# Design review: a minibinder against a glyoxalase-family protein

The target is a glyoxalase/fosfomycin resistance/dioxygenase domain-containing protein from Pseudomonadota.

Target sequence: MDQVLALRPFVPAKDFALSKRFYQAIGFRLTWEEAPVAMLKLGSFSFILQDFYEPALAEHFMLQLLVRDVERYWEEIDVAALMIDFAIKPPQAPAIQPWGLKVGFLSDPSGVLWHVAEAPF

Starting binder sequence: GRKKIILYEKNGKIFELASNKETRRVFLFLKDGSNVTPIWGAYSKKNLKEFKKNVKKAIKVAKKIAKEKGFKLNLDKLK

Modelled complex:
Amino acid sequence: MDQVLALRPFVPAKDFALSKRFYQAIGFRLTWEEAPVAMLKLGSFSFILQDFYEPALAEHFMLQLLVRDVERYWEEIDVAALMIDFAIKPPQAPAIQPWGLKVGFLSDPSGVLWHVAEAPF
Amino acid sequence: GRKKIILYEKNGKIFELASNKETRRVFLFLKDGSNVTPIWGAYSKKNLKEFKKNVKKAIKVAKKIAKEKGFKLNLDKLK
């Protein structure tokens, strides 16, 4: 399967500019932009932010960000600052889940839910 | 931008007033390691005058909590 170069979800945004700033605040880089879409990249992983919002879509949209040390990542993003800068739901600190992973739960400004999970390896 | 004032700290637990002038938001947080709990917050829709009122309200709420819980706030960094 050497033909595949990337897999990129399209992530909705209620406030496109605010969502761009949010993702940059949690470590993504804005690598390309042409309204109504923008490319956000962290390491070798990327997604497309789109200026499109429906509550039912956004509030049920989930992504996993698998990290080496979730406690360190959580400290680096400063969830208190995120709450005062971006009006997000209060994040849930990393804790062991019934399925065995240590996971913090972080909502973006549009209600998109990120499972920030610690790699078991 | 952002301001953070530690009002009380004991045994790794932090009671913090945090605000941001650009977003006109102010919070009282209880921090315990990675757990950050907003126990009071306000957003000023209109202007900086309303924001400053909300910061004063946050200080009043913090003093009430400290009195009820029996601890002393660090007020040296408040203006």
């Amino acid at each position: 399967m050497d033909q595949v170069l990337a897999l990129r979800p399209f992530v909705p945004a209620k406030d496109f500019a605010l969502s761009k700033r949010f993702y940059q605040a949690i470590g993504f880089r804005l690598t390309w932009e042409e309204a109504p879409v923008a490319m956000l990249k962290l390491g070798s992983f990327s997604f497309i932010l789109q200026d499109f919002y429906e509550p039912a879509l956004a509030e049920h949209f989930m992504l996993q960000l698998l990290v080496r040390d979730v406690e360190r990542y959580w400290e680096e993003i400063d969830v208190a600052a995120l709450m005062i800068d971006f009006a997000i739901k209060p994040p849930q600190a990393p804790a062991i889940q019934p399925w065995g992973l240590k996971v913090g739960f972080l909502s973006d400004p549009s209600g998109v839910l990120w499972h920030v999970a610690e790699a078991p390896f | 931008g952002r301001k953070k004032i530690i009002l009380y700290e004991k045994n790794g637990k932090i009671f913090e007033l945090a605000s941001n002038k650009e977003t006109r938001r102010v919070f009282l947080f209880l921090k315990d390691g990675s757990n950050v709990t907003p126990i009071w917050g306000a957003y000023s829709k209109k202007n900086l005058k309303e924001f400053k009122k909300n910061v004063k309200k946050a200080i009043k709420v913090a003093k009430k909590i400290a009195k009820e819980k029996g601890f002393k706030l660090n007020l040296d960094k408040l203006k």

All structures and outcomes here are computed predictions, with nothing measured in the lab.

## K4F/F27M

According to the structural model, K4F/F27M increases binding to the target. On the binder's first strand, Lys4 forms a salt bridge with target Asp78, whereas Phe4 rests against target Ala80 and Ala81. On the third strand, Met27 keeps Phe27's contact with target Ile84 and also reaches Met83.

Both swaps add nonpolar contact along one target helix, which may explain the gain, though neither is tested alone. This variant becomes the incumbent, the design on which the next swaps are made.

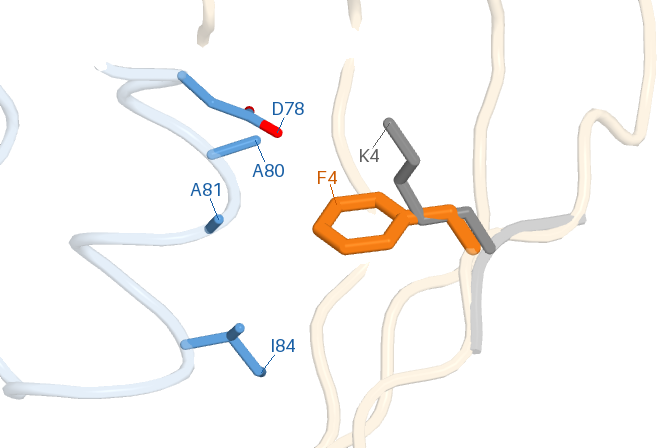
K4F, with the old side chain in gray, the new one in orange and target Asp78, Ala80, Ala81 and Ile84 in blue. Each close-up shows one of several predicted models, with close polar atoms joined by dashes; some don't hold up in repeat predictions, and the text doesn't count them.

## R25F

The predicted verdict on R25F is a loss. On the binder's third strand, Arg25 and Phe25 both lie against target Ile84 and Ala87, so the contacts do not explain the difference. A rigid ring may fit this spot less comfortably than arginine's flexible chain. The incumbent keeps Arg25.

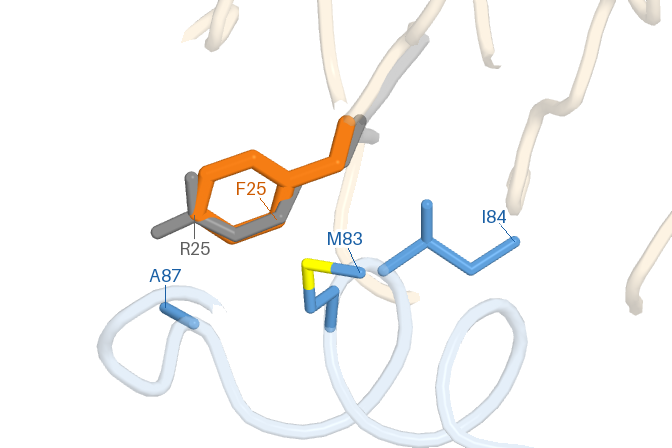
R25F beside target Met83, Ile84 and Ala87.

## F4K/N35T

Per the model, F4K/N35T probably leaves affinity about the same. Binder Lys4 regains its salt bridge with target Asp78 in place of the ring's contacts with Ala80 and Ala81, and binder Arg2 loses touch with target Ile84. On the fourth strand, binder residue 35 only grazes target Ala93, whether as asparagine or threonine.

Unless Thr35 hides a loss, lysine and phenylalanine serve similarly at position 4, hinting that Met27 matters more in the earlier gain. Neither swap is kept.

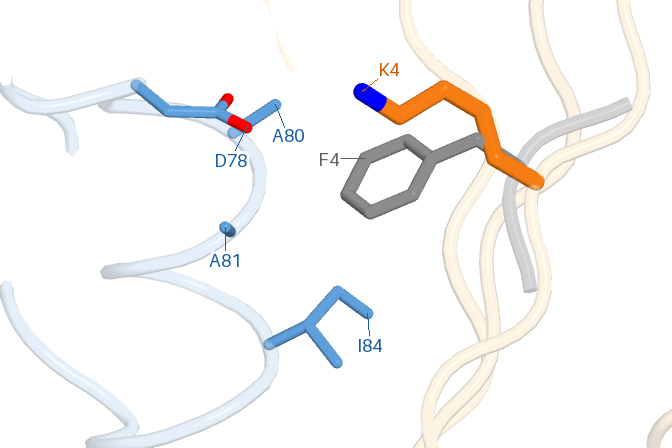
F4K beside target Asp78, Ala80, Ala81 and Ile84.

## F4K/F29M

With F4K/F29M included, the binder is expected to fall far behind the incumbent, which stays. Before the swaps, binder Phe4 covers target Ala80 and Ala81, while Phe29, on the binder's third strand, covers target Ala80 and Met83. The variant cannot be placed reliably on the target, so its contacts are unknown. Because Lys4 is tolerated in the previous variant, suspicion falls on the loss of the Phe29 ring.

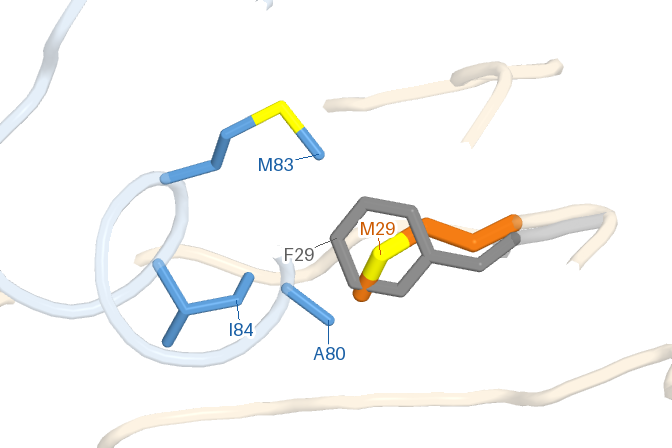
F29M beside target Ala80, Met83 and Ile84.

## F29Y

When F29Y is introduced into the incumbent, predicted binding declines sharply. The swap adds only a hydroxyl to the binder ring that meets target Ala80 and Met83, yet no dependable binding geometry remains. A plausible reading is that this nonpolar site offers the hydroxyl neither room nor a hydrogen-bond partner. Phe29 stays.

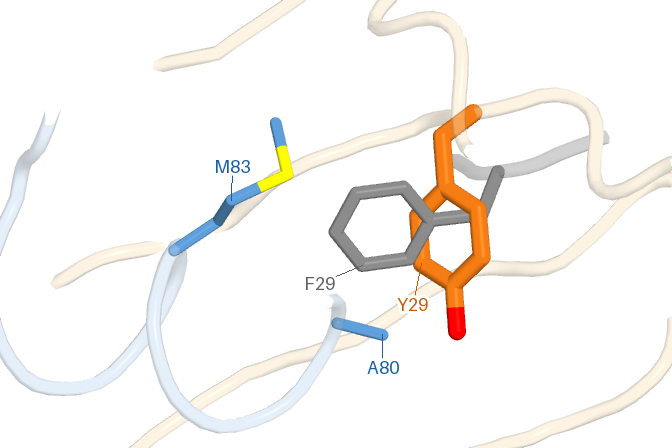
F29Y beside target Ala80 and Met83.

## F4Y/N35S

The structural model indicates that F4Y/N35S decreases binding. Binder Tyr4 still touches target Ala81 and hydrogen-bonds to its backbone, but lacks Phe4's contact with target Ala80. Binder Ser35, like Asn35, merely brushes target Ala93.

The new hydrogen bond may not repay the lost packing and the cost of stripping water from a hydroxyl, although Ser35 could share the blame. Both swaps are dropped.

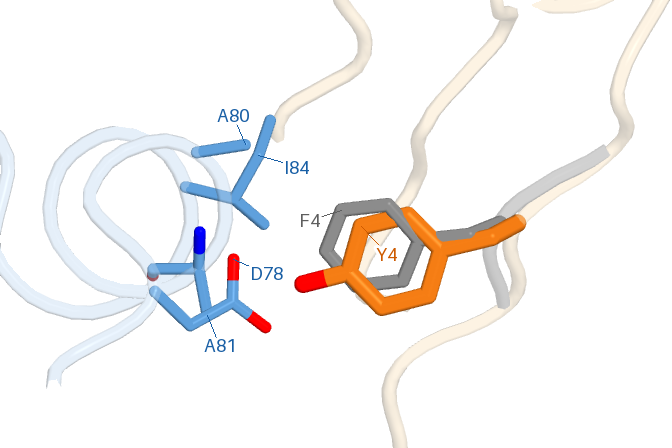
F4Y beside target Asp78, Ala80, Ala81 and Ile84.

## I59V

For I59V, the computed verdict is neutral. This position lies in the binder's first helix, and neither isoleucine nor valine makes lasting contact with the target. Trimming one methyl group away from the interface appears to matter little, and the incumbent retains Ile59.

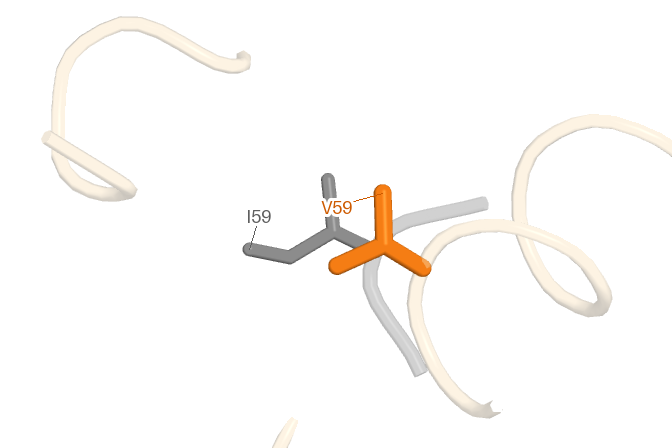
I59V, with no target residue close enough to be drawn.

## R2Y/N20M

Per the model, R2Y/N20M probably lowers affinity a great deal. Arg2, on the binder's first strand, lies along target Ala81, Ile84 and Asp85 and forms a salt bridge with that aspartate. Asn20, on the binder's second strand, touches target Ile84 and hydrogen-bonds to Asp85.

The variant has no trustworthy placement and is set aside. Removing two polar partners of one carboxylate is a likely cause, but the two effects cannot be separated.

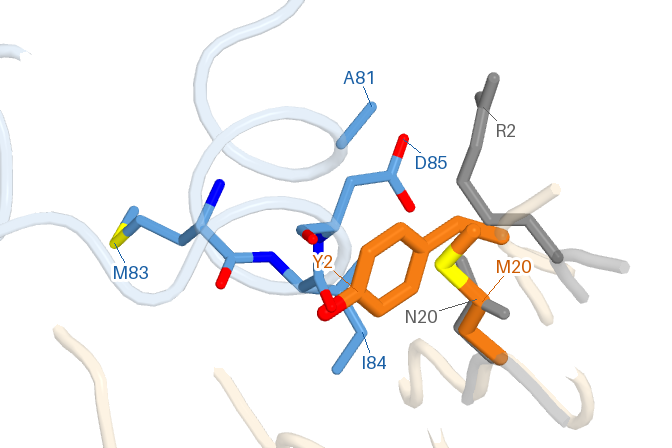
R2Y/N20M laid onto the earlier design's pose, with target Ala81, Met83, Ile84 and Asp85.

## N20H/M27W

As long as it carries N20H/M27W, the binder is predicted to underperform the incumbent by a wide margin. The swaps replace binder Asn20, a partner of target Asp85, and binder Met27, which fits against target Met83 and Ile84. The model cannot settle on an interface for the variant. Two bulkier, stiffer side chains may crowd the target helix, or histidine may fail to reproduce the hydrogen bond. The incumbent stands.

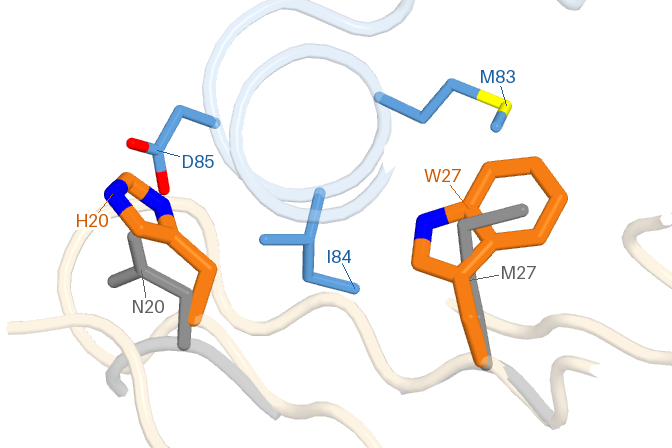
N20H/M27W laid onto the earlier design's pose, with target Met83, Ile84 and Asp85.

## R25L/S34L

When R25L/S34L enters the incumbent, modelled binding improves greatly. Binder Leu25 keeps the arginine's contacts with target Ile84 and Ala87. In a binder loop, Ser34 offers a hydrogen bond to target Glu71, whereas Leu34 nestles against Glu71, Trp74 and Glu75 of that target helix.

Leucine plausibly suits the surface formed by the tryptophan ring and the glutamates' carbon chains. That is the more visible change, but a compact hydrophobe at binder position 25 may also contribute. The variant becomes the incumbent, carrying both swaps forward.

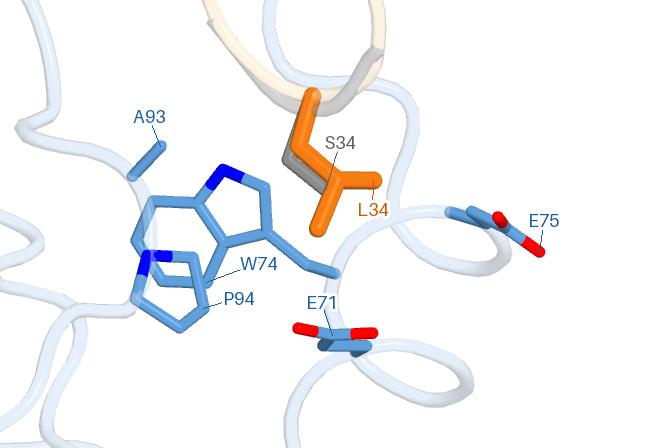
S34L beside target Glu71, Trp74, Glu75, Ala93 and Pro94.

## V26T

According to the structural model, V26T decreases binding severely. Val26, on the binder's third strand, hardly reaches target Ile84, yet with threonine the binder's position on the target becomes uncertain. So slight a contact does not explain the loss. Threonine is close to valine in shape, so its polarity may unsettle the strand that presents binder Leu25, Met27 and Phe29. Val26 is retained.

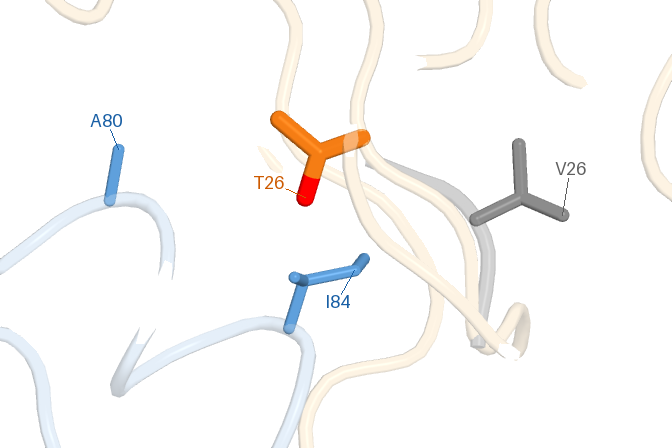
V26T laid onto the earlier design's pose, with target Ala80 and Ile84.

## G41K

The predicted verdict on G41K is a gain. Neither Gly41 nor Lys41, on the binder's fourth strand, touches the target consistently, so the contacts offer no explanation. Replacing a flexible glycine may steady the strand, or the positive charge may complement the acidic site from a distance. Lys41 joins the incumbent.

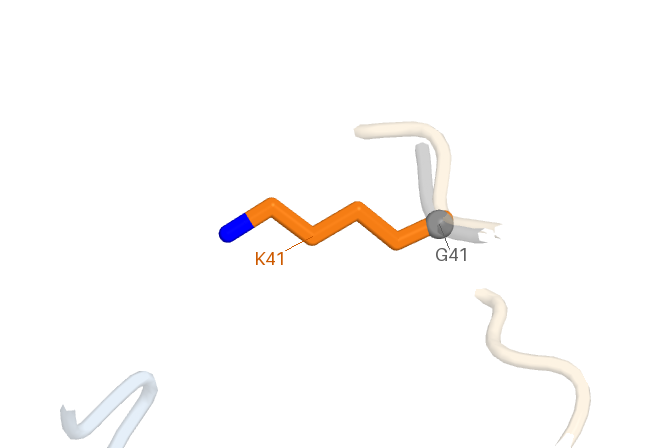
G41K, with no target residue close enough to be drawn.

## A18S/L25T

Per the model, A18S/L25T probably lowers affinity. Ala18, on the binder's second strand, sits against target Ile84, which Ser18 only skims. Binder Thr25 still meets target Ile84 but loses the leucine's reach to Ala87.

The effects spread: binder Arg2 leaves target Asp85 for a salt bridge with Asp78, and binder Phe4 loses target Ala80. Small polar groups around the target's isoleucine may loosen the fit and shift the sheet. Neither swap is adopted.

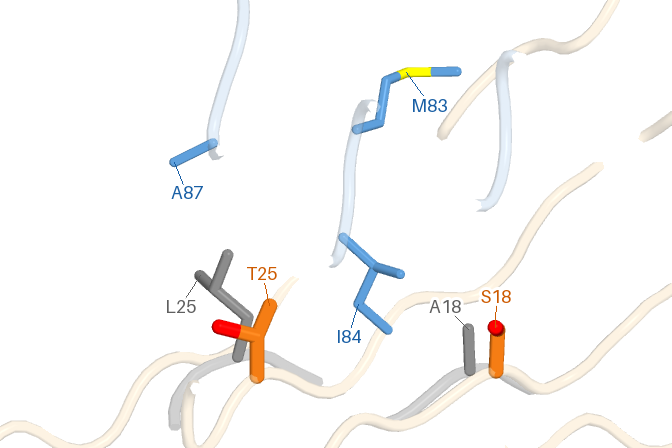
A18S/L25T beside target Met83, Ile84 and Ala87.

## M27P/F29V

With M27P/F29V in place, the binder is expected to trail far behind the incumbent. Binder Met27 and Phe29 together cover target Ala80, Met83 and Ile84, and without them no credible complex emerges. Proline lacks the backbone NH used in strand pairing, while valine has much less reach than phenylalanine, so either could be responsible. The incumbent is unchanged.

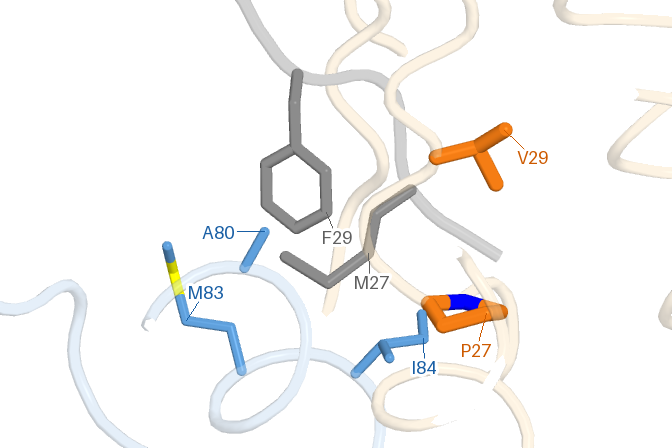
M27P/F29V laid onto the earlier design's pose, with target Ala80, Met83 and Ile84.

## N20E

When N20E is introduced, predicted binding falls steeply. Binder Asn20 hydrogen-bonds to target Asp85, whereas the glutamate variant cannot be positioned with confidence. The swap probably replaces a hydrogen-bond donor with a charge that repels the aspartate. Together with the methionine and histidine variants, this suggests a preference for a small neutral amide, although only glutamate is tested alone. Asn20 stays.

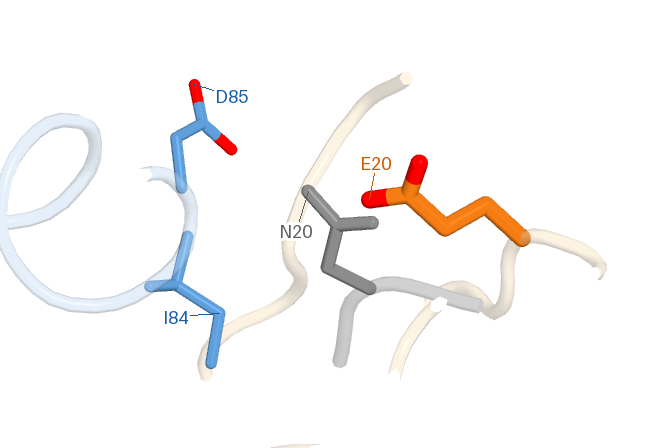
N20E laid onto the earlier design's pose, with target Ile84 and Asp85.

## V26K/F29K

In the structural model, V26K/F29K decreases binding drastically. Binder Val26 makes only glancing contact with target Ile84, while binder Phe29 lies on target Ala80 and Met83. With two lysines, the bound arrangement is unresolved. Charge probably suits neither position, in keeping with the losses from the milder V26T and F29Y swaps. The incumbent holds.

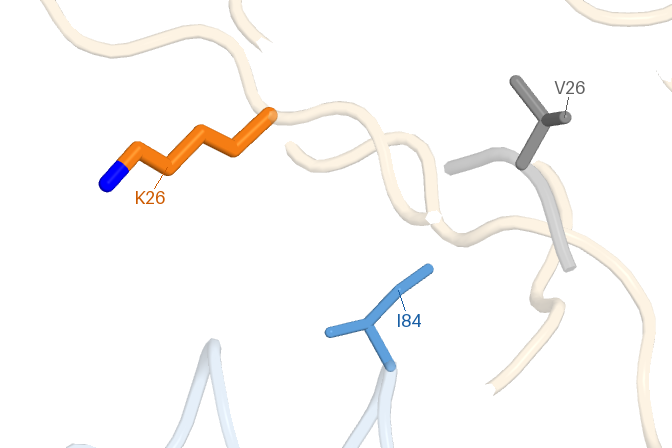
V26K laid onto the earlier design's pose, with target Ile84.

## The resulting design

The best design overall carries K4F/R25L/F27M/S34L/G41K. It is predicted to bind far better than the starting binder, and its interface is modelled with confidence.

Final binder sequence: GRKFIILYEKNGKIFELASNKETRLVMLFLKDGLNVTPIWKAYSKKNLKEFKKNVKKAIKVAKKIAKEKGFKLNLDKLK

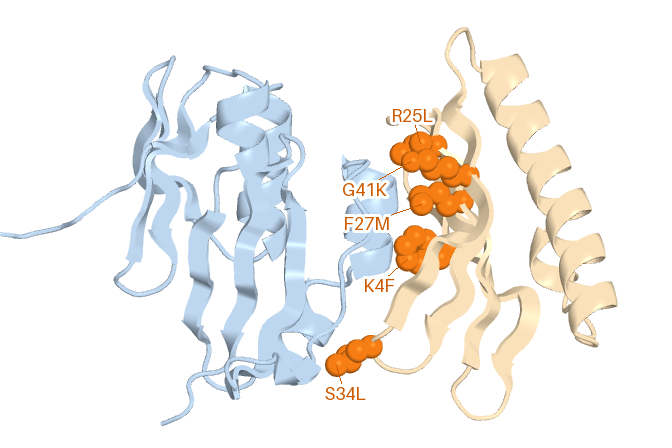
The whole final complex, with the target in pale blue, the binder in pale orange and side chains that differ from the start as orange spheres.

## What this target wants from a binder

The predictions favor a largely nonpolar sheet laid across target Ala80, Met83 and Ile84. On the binder, that means phenylalanine at 29, flexible methionine at 27, leucine at 25 and small alanine at 18, though the last three choices rest on paired swaps. Binder Phe4 adds packing, but lysine appears workable there. Binder Val36 and Pro38, never varied, extend the contact to target Val79 and Pro90.

At one edge, the favored design gives target Asp85 polar partners: a positive Arg2 and a hydrogen-bonding Asn20. Nearby, the untested binder Thr23 hydrogen-bonds to the backbone of target Ile84. At the other edge, binder Leu34 supplies a hydrophobe for target Glu71, Trp74 and Glu75. The predictions also favor binder Val26 and Lys41, despite little or no direct contact.

They argue against replacing binder Phe29, even with tyrosine, and against an acid at 20, phenylalanine at 25 or a polar residue at 26. On the weaker evidence of paired swaps, they also disfavor tryptophan or proline at 27 and small polar residues at 18 and 25.